# Nanobody variants against a DUF5333 domain-containing protein

The nanobody covers a mostly helical surface of a DUF5333 domain-containing protein from Rhodobacterales. On this surface, aliphatic side chains and a methionine lie among acidic and basic residues, and a short strand and nearby loops complete the site. All structures and mutation effects described here come from computation, and none was measured in an experiment.

Target sequence: MTIRRTTRSLALSAFVAPVLMMSATHGAAASLSENKTINDGLFAIAAADEIRKTCPSIDARMLKALGFLNSLESHARQQGYSKREIDDFVDSKADKKRLEKRAADYLAAKGAVSARPETYCTVGRAEIAANSQIGALLKAK

Starting nanobody sequence: QLQLVESGGGLVQAGGSMRLSCAASRNVIDLIMGWHRQAPGKQRELVAKIDGYRTAYADSVKGRFTISRDNTKNTVYLQMNSLKVEDTAVYYCAAQLSLIDPLYWGQGTQVTVSS

Predicted complex (target, then binder):
């Protein structure tokens, strides 16, 4: 963050009781697409989903993935996001594509090669063995 | 929006057979589809899942139940053979486009196995 790009909202907040934690305009900085906790969680689910689709010897833990997704929604509500904001984010094709690209890039960096589906099995087994957030959503057959 | 409509439930004698159907409002070929059940006083449990060419079954139904899919009819089936009183439950069809998408449930269909 460059000093020149900071909003002036900080300077005017002394007696209006604004909290510095909310300084960036909430509409711009508070969108779900910029929320780290939510997007890191959805990234892990997206990576698990790509392994599930591509590796025939690894299954998704469907109910566990649902529970985790529900916990992310609950976290978003606790942070003050409305039902409409959550629904709009869930329906957003741009955000889904961004998360899928992040997942694809991660798996490629771990050695997954799209032309060789068995490489996704190797990555998936490594995530399971590490008990990573991704691996917790998967089960080897 | 994905809609799921279950059918085929009802009353059946122990040892009998029954087939449940789940009609989806869209193509099911790329969906994660499954059947879950909830007996009175118990938690909802996975019964069977179909995901691409892969199937999975709860241990309690393995060898007796078969999940299958007809992509031309957008329908998933649960064939239940050798039914036991313990199989009595509300059976729910579930579907998901991907793990990051919402899970969709049907309304459920009652299966009652009498001795």
């Amino acid at each position: 963050m460059t000093i020149r790009r900071t909003t002036r909202s900080l300077a005017l907040s002394a007696f209006v009781a604004p909290v510095l934690m909310m300084s960036a305009t909430h509409g711009a900085a508070a969108s779900l697409s910029e929320n780290k906790t939510i997007n890191d969680g959805l990234f892990a689910i997206a990576a698990a989903d790509e392994i599930r689709k591509t590796c025939p010897s690894i299954d998704a833990r469907m109910l566990k993935a649902l529970g985790f997704l529900n916990s992310l929604e609950s976290h978003a509500r606790q942070q003050g996001y409305s039902k409409r904001e959550i629904d709009d984010f869930v329906d957003s094709k741009a955000d889904k594509k961004r998360l899928e690209k992040r997942a694809a890039d991660y798996l490629a960096a771990k050695g997954a090669v799209s032309a060789r589906p068995e490489t996704y099995c190797t990555v998936g087994r490594a995530e399971i063995a590490a008990n990573s957030q991704i691996g917790a959503l998967l089960k080897a057959k | 929006q994905l809609q799921l409509v279950e059918s085929g439930g009802g009353l059946v004698q122990a040892g009998g057979s029954m087939r449940l159907s789940c009609a989806a409002s869209r193509n099911v070929i790329d969906l994660i589809m499954g059947w879950h059940r909830q007996a009175p006083g118990k938690q909802r449990e996975l019964v069977a899942k179909i995901d691409g060419y892969r199937t999975a079954y709860a241990d309690s139904v393995k060898g007796r139940f078969t999940i299958s899919r007809d992509n031309t009819k957008n329908t998933v089936y649960l064939q239940m053979n050798s039914l036991k009183v313990e199989d009595t439950a509300v059976y729910y069809c579930a579907a998901q486009l991907s793990l990051i998408d919402p899970l969709y449930w049907g309304q459920g269909t009652q299966v009652t196995v009498s001795s």

Residues are numbered sequentially along each chain, not by an antibody scheme. Each variant carries one mutation in the nanobody and is compared with the template, meaning the best design up to that point.

## CDR2 and CDR3 around target Asp49 and Arg52

The first mutation is Asp51 to Ser in CDR2, where the aspartate rests against target Arg52 and forms a salt bridge with it, while also lying near the like-charged target Asp59. The variant ranks far worse, and no reliable binding geometry is predicted for it. Serine would remove any repulsion from Asp59, but the loss of the salt bridge probably matters much more.

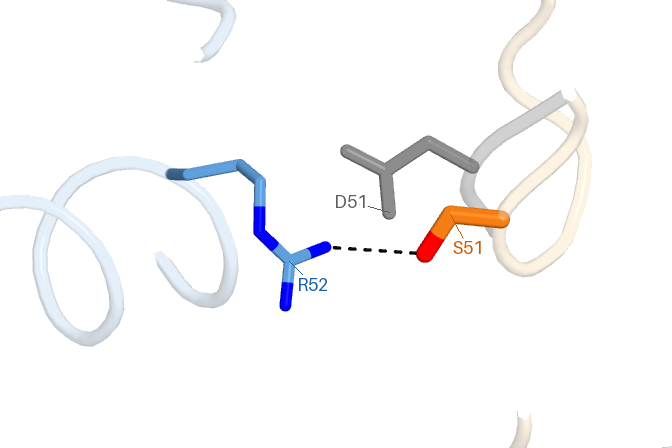
Asp51 to Ser, with the old side chain in gray, the new one in orange and target Arg52 in blue. These views use one predicted model apiece and draw its polar contacts as dashes; the description keeps to bonds found in a majority of the models.

Leu99 to Trp alters a CDR3 residue that lies against target Asp49 and hydrogen bonds to it through the binder backbone. This mutation is predicted to impair binding severely. The nanobody cannot be placed with confidence, so the new contacts are unknown, but the indole ring may be too large for the space that leucine occupies.

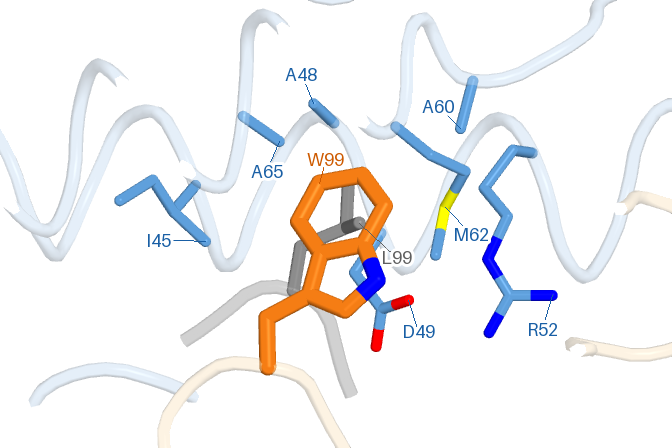
Leu99 to Trp among target residues including Ala48, Asp49, Ala60, Met62 and Ala65.

At the next CDR3 position, Ile100 to Leu changes a side chain that contacts Ile45, Ala46 and Lys96 on the target helices. The variant ranks better and becomes the template. Leucine keeps Ile45 and Ala46, and binder Gln96 now meets target Met62. Binder Arg54 loses its contact with the like-charged target Lys141, and binder Pro102 leaves target Val90. Moving the side-chain branch away from the backbone may let the loop settle more comfortably while preserving its hydrophobic character.

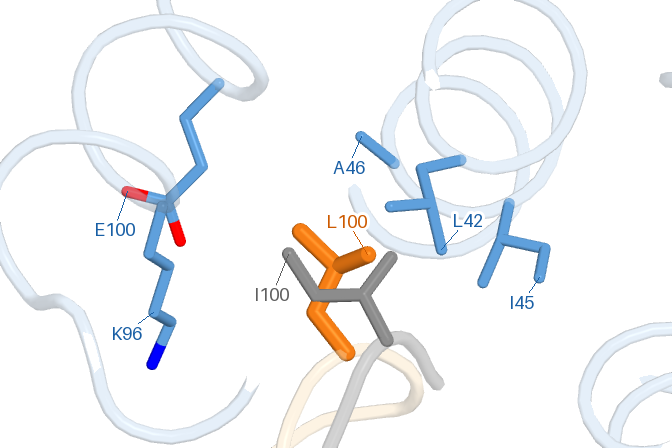
Ile100 to Leu with target Leu42, Ile45, Ala46, Lys96 and Glu100.

In CDR2, Ala56 to Ser adds a hydroxyl to a residue that only grazes target Asp59. The mutation is predicted to stabilize the complex and is carried forward with Leu100. The serine's contact with Asp59 remains marginal, while binder Leu99 gains a contact with target Ala65. A polar group may suit the neighborhood of a carboxylate better than a methyl does, although the local contacts do not explain the gain.

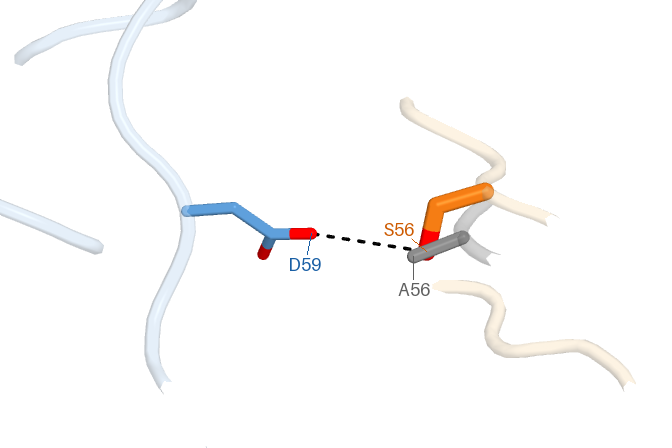
Ala56 to Ser beside target Asp59.

## The Ile45 and Ala46 patch and the charged edge of the target

Leu100 to Tyr puts an aromatic ring in place of a leucine that, in the current template, touches target Leu42, Ile45, Ala46 and Lys96. The variant is inferior by the score. Tyrosine retains Ile45, Ala46 and Lys96, reaches target Asp49 and hydrogen bonds to target Glu100, but loses Leu42. The added polar contacts apparently do not make up for the fit of an aliphatic side chain on this patch.

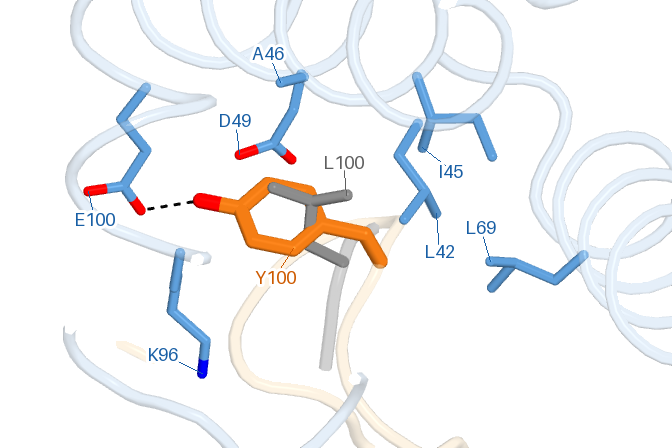
Leu100 to Tyr with target residues including Leu42, Ile45, Ala46, Asp49, Lys96 and Glu100.

Asp51 to Ser is next made in the template carrying Leu100 and Ser56, where the aspartate still pairs with target Arg52 and sits close to target Asp59. It again ranks far worse, with no dependable model of the complex. The same result in both backgrounds suggests that the retained mutations cannot substitute for this charge pair.

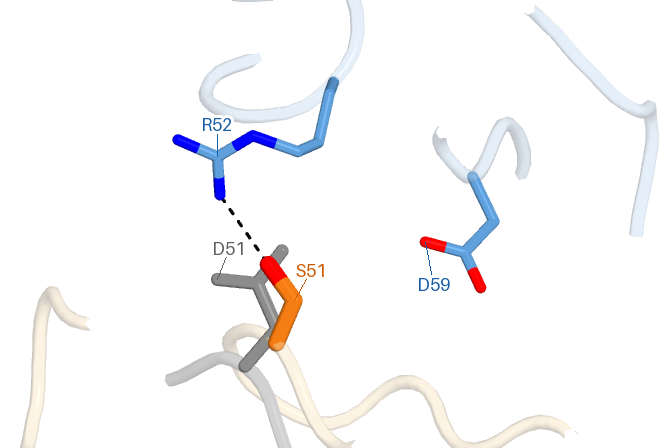
Asp51 to Ser with target Arg52 and Asp59.

Leu100 to Asn offers target Leu42, Ile45, Ala46 and Lys96 an amide similar in size to the leucine they contact. A large destabilization of the complex is predicted, and the nanobody's position becomes uncertain. Since the two side chains branch alike, polarity is the likely cause: an amide gives up water on burial and would find few hydrogen-bond partners here.

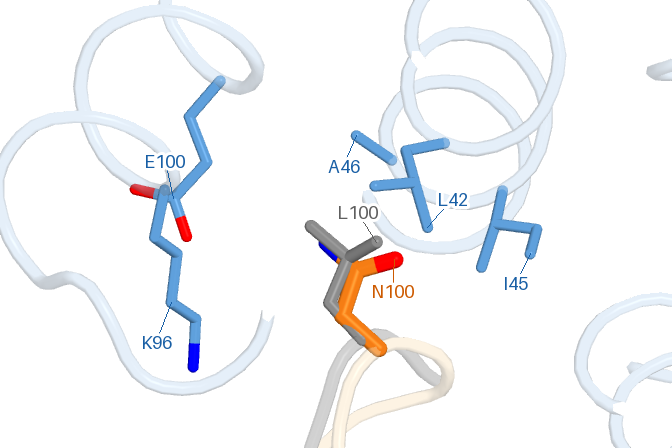
Leu100 to Asn with target Leu42, Ile45, Ala46, Lys96 and Glu100.

Ser56 to Arg places a long, positively charged side chain where serine makes only glancing contact with target Asp59. The ranking is essentially unchanged, and the template keeps serine. Arginine lies against Asp59 and forms a salt bridge with it, while binder Trp105 gains a contact with target Leu63. The costs of desolvating the charges and ordering a flexible side chain may cancel the benefit of the new pair.

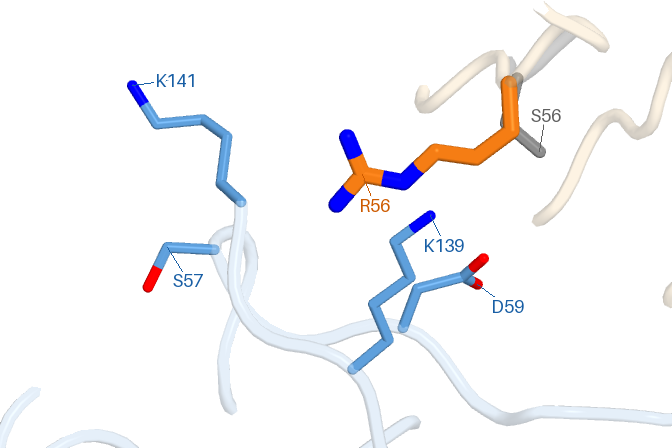
Ser56 to Arg with target Ser57, Asp59, Lys139 and Lys141.

Leu100 to Glu introduces a negative charge where leucine meets target Leu42, Ile45, Ala46 and Lys96. By the score this variant is far inferior, and it yields no trustworthy bound structure. Although Lys96 could in principle pair with glutamate, the carboxylate would probably lie on a nonpolar patch, near the acidic target residues Asp49 and Glu100.

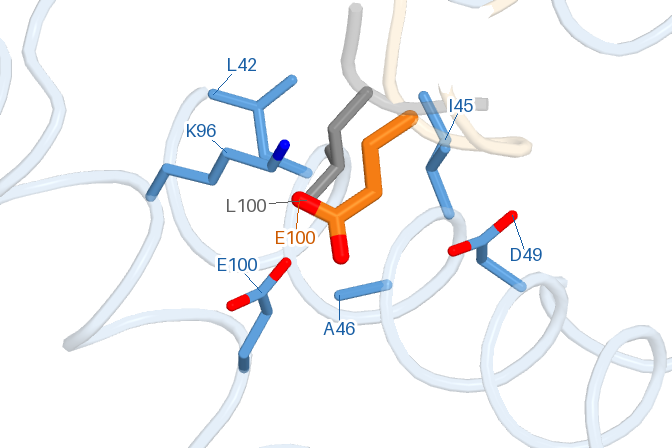
Leu100 to Glu, overlaid on the template's pose, with target residues including Ile45, Ala46, Asp49, Lys96 and Glu100.

## The target's alanine cluster and Met62

Leu99 to Arg replaces a side chain that now sits among target Ala48, Asp49, Ala60 and Ala65, with its backbone still hydrogen bonded to Asp49. The mutation is predicted to impair binding greatly. No contacts can be assigned with confidence. The alanines appear to form a small nonpolar pocket, which would accommodate a long, charged side chain poorly even with Asp49 nearby.

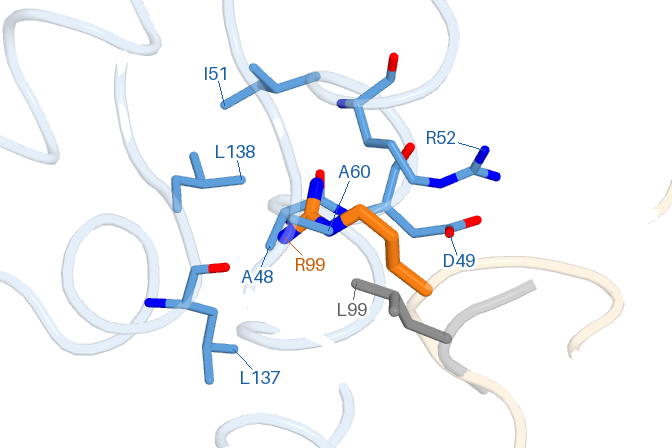
Leu99 to Arg, superimposed on the template's pose, with target residues including Ala48, Asp49, Arg52 and Ala60.

Leu99 to Thr shortens the side chain that touches the same target alanines and Asp49, and gives it a hydroxyl. The variant ranks far worse and has no well-defined placement on the target. Threonine probably leaves the pocket underfilled and brings a polar group into it, so avoiding bulk and charge does not seem sufficient at this position.

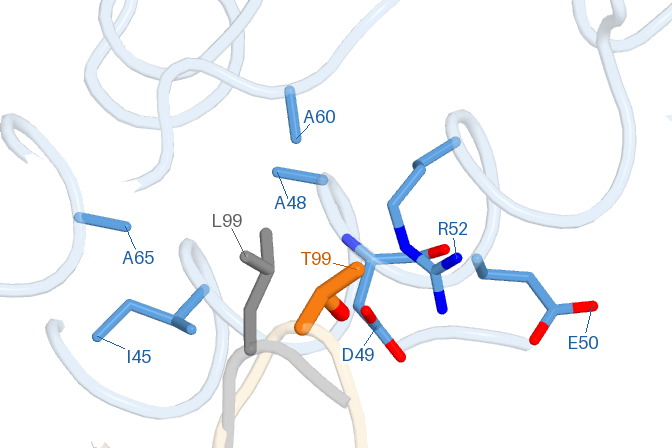
Leu99 to Thr, shown in the template's pose, with target residues including Ala48, Asp49, Ala60 and Ala65.

In CDR1, Ile32 to Tyr changes a residue that rests on target Arg52 and Met62. The complex is predicted to be strongly destabilized, and its geometry is unresolved. A plausible reason is that the longer, rigid ring crowds these residues, perhaps disturbing the arginine that pairs with binder Asp51.

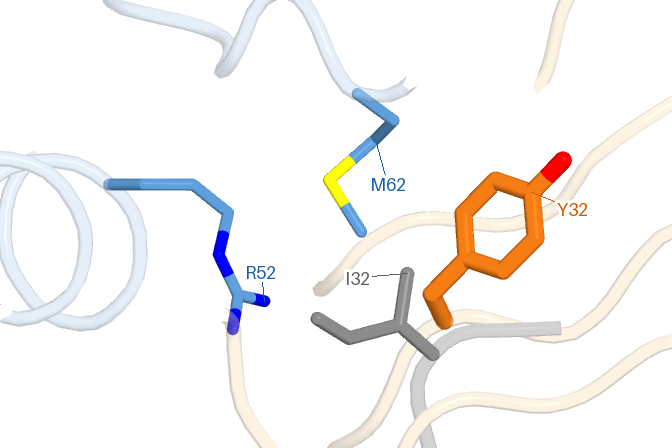
Ile32 to Tyr with target Arg52 and Met62.

Target Met62 is also the contact partner of the CDR3 glutamine replaced in Gln96 to Tyr. This variant is greatly inferior by the score, and the prediction settles on no convincing arrangement. Aromatic rings often pack well against methionine, but there may be too little room for one at the base of this loop.

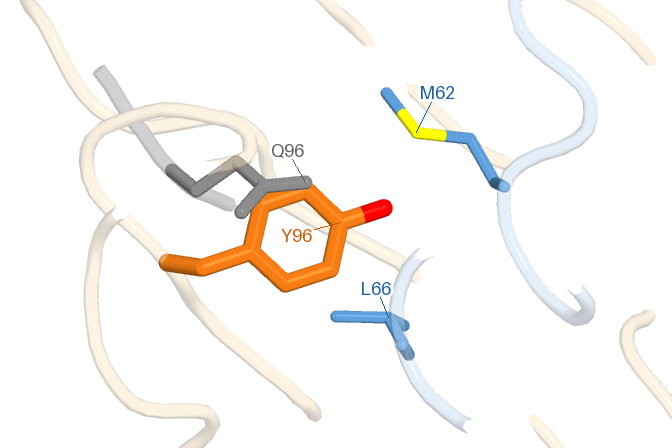
Gln96 to Tyr with target Met62 and Leu66.

## The CDR3 tip and the CDR1 margin

Leu100 to Thr puts a smaller, partly polar residue in place of the leucine that contacts target Leu42, Ile45, Ala46 and Lys96. It ranks worse than the template. Threonine holds on to Ile45 and Ala46 but no longer reaches Leu42 or Lys96, while binder Leu103 gains a contact with target Met62. Its methyl group may preserve some nonpolar packing, which would explain why the penalty is milder than with asparagine or glutamate.

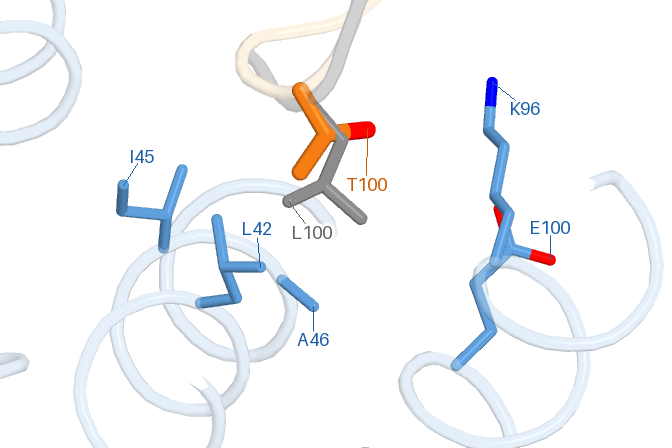
Leu100 to Thr with target Leu42, Ile45, Ala46, Lys96 and Glu100.

Ser98 to Arg enlarges a CDR3 residue that lightly brushes target Asp49, Arg52 and Lys96. Binding is predicted to be severely impaired, and no reliable complex emerges. Arginine could be attracted to Asp49, but it would also bring bulk and positive charge close to Arg52 and Lys96, which both form salt bridges with the binder. Crowding, repulsion or both may be responsible.

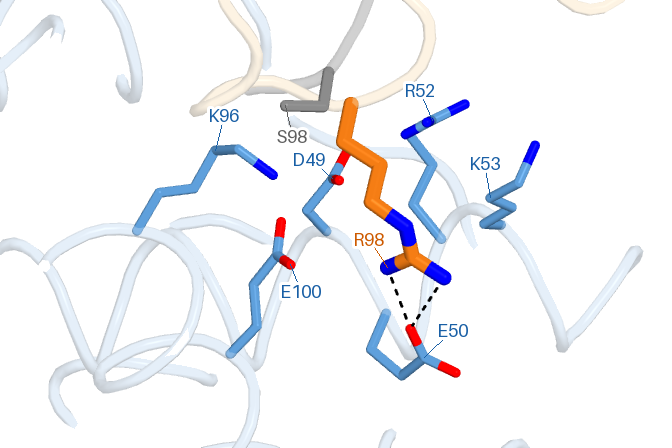
Ser98 to Arg with target residues including Asp49, Arg52, Lys53 and Lys96.

Leu99 to Phe keeps a hydrophobic side chain at the position that contacts target Ala48, Asp49, Ala60 and Ala65. The variant ranks far worse, and its binding mode is uncertain. Taken with tryptophan, arginine and threonine, this result suggests that the pocket selects for leucine's size and shape as well as its nonpolar character.

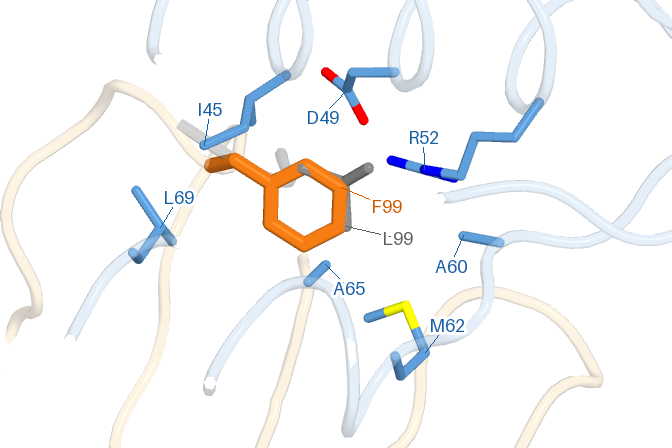
Leu99 to Phe with target residues including Ile45, Asp49, Ala60, Met62 and Ala65.

Leu31 to Tyr changes a CDR1 residue that has no consistent contact with the target. The mutation is predicted to improve binding and joins the template. Tyrosine makes no consistent contact either, but binder Lys49 now touches target Asp59 and binder Trp105 meets target Leu63. Binder Asp51 loses its close packing with target Arg52 while keeping the salt bridge. The effect may be indirect, through loop shape or the nanobody's orientation, but the contacts do not establish a cause.

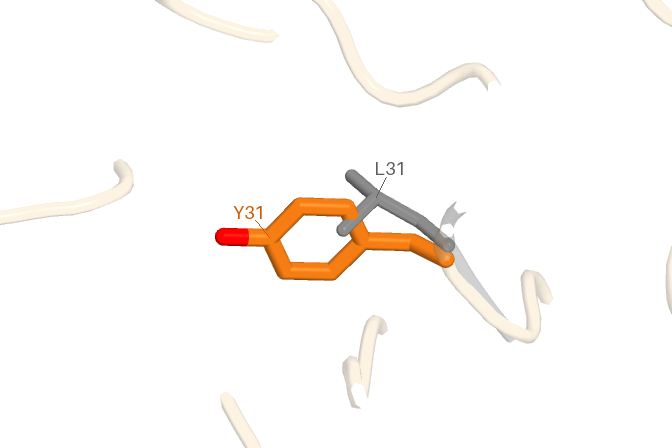
Leu31 to Tyr, with no target residue near enough to be drawn.

## The interface as a whole

The best design overall combines Leu31 to Tyr, Ala56 to Ser and Ile100 to Leu. It ranks far better than the starting nanobody, and its interface is predicted with confidence.

Final nanobody sequence: QLQLVESGGGLVQAGGSMRLSCAASRNVIDYIMGWHRQAPGKQRELVAKIDGYRTSYADSVKGRFTISRDNTKNTVYLQMNSLKVEDTAVYYCAAQLSLLDPLYWGQGTQVTVSS

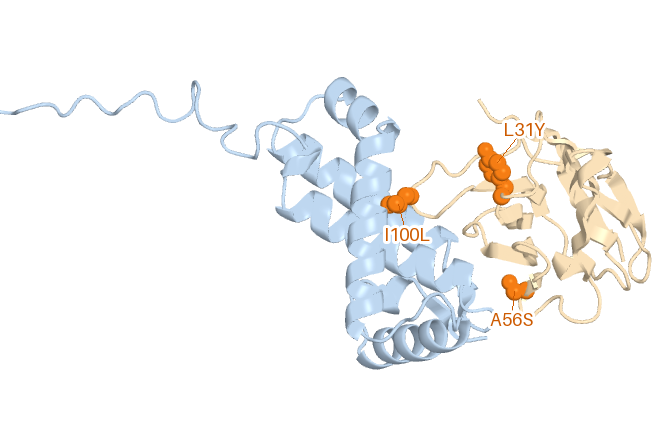
The whole final complex, with the target in pale blue, the binder in pale orange and the side chains that differ from the start as orange spheres.

In this model, CDR3 lies across the target helices. Binder Leu99 sits among target Ala48, Asp49, Ala60, Met62 and Ala65, and keeps its backbone hydrogen bond to Asp49. Binder Leu100 covers target Ile45, Ala46 and Lys96, and that lysine forms a salt bridge with binder Asp101. Binder Ile32 and Gln96 both meet target Met62, while the nanobody's framework residues His36 and Trp105 rest on target Leu63.

CDR2 supplies most of the polar contacts. Binder Asp51 pairs with target Arg52, and binder Ser56 now hydrogen bonds to target Asp59. Binder Arg54 hydrogen bonds to the target backbone at Arg52 and Cys55, despite the nearby positive charge of Arg52, and binder Lys49 does the same at target Ala60. The backbone of binder Thr55 hydrogen bonds to target Lys141.

For this target, the predictions favor a pair of leucines at binder positions 99 and 100, supported by an aspartate at position 51 that pairs with target Arg52. Position 99 appears the stricter of the two, as the aromatic, charged and small polar replacements tried there all rank far worse. Position 100 prefers leucine to isoleucine, tyrosine or threonine, and fares worst with asparagine or glutamate. Around this core, the predictions favor keeping binder Ile32, Gln96 and the small Ser98, and avoiding tyrosine at the first two and arginine at the third. At the margins, they favor tyrosine at position 31 and a polar residue at position 56, where serine does about as well as arginine. An added hydrogen bond or salt bridge does not by itself improve predicted binding here, and the fit of the nonpolar core and the Asp51 charge pair appear to be the features most worth preserving.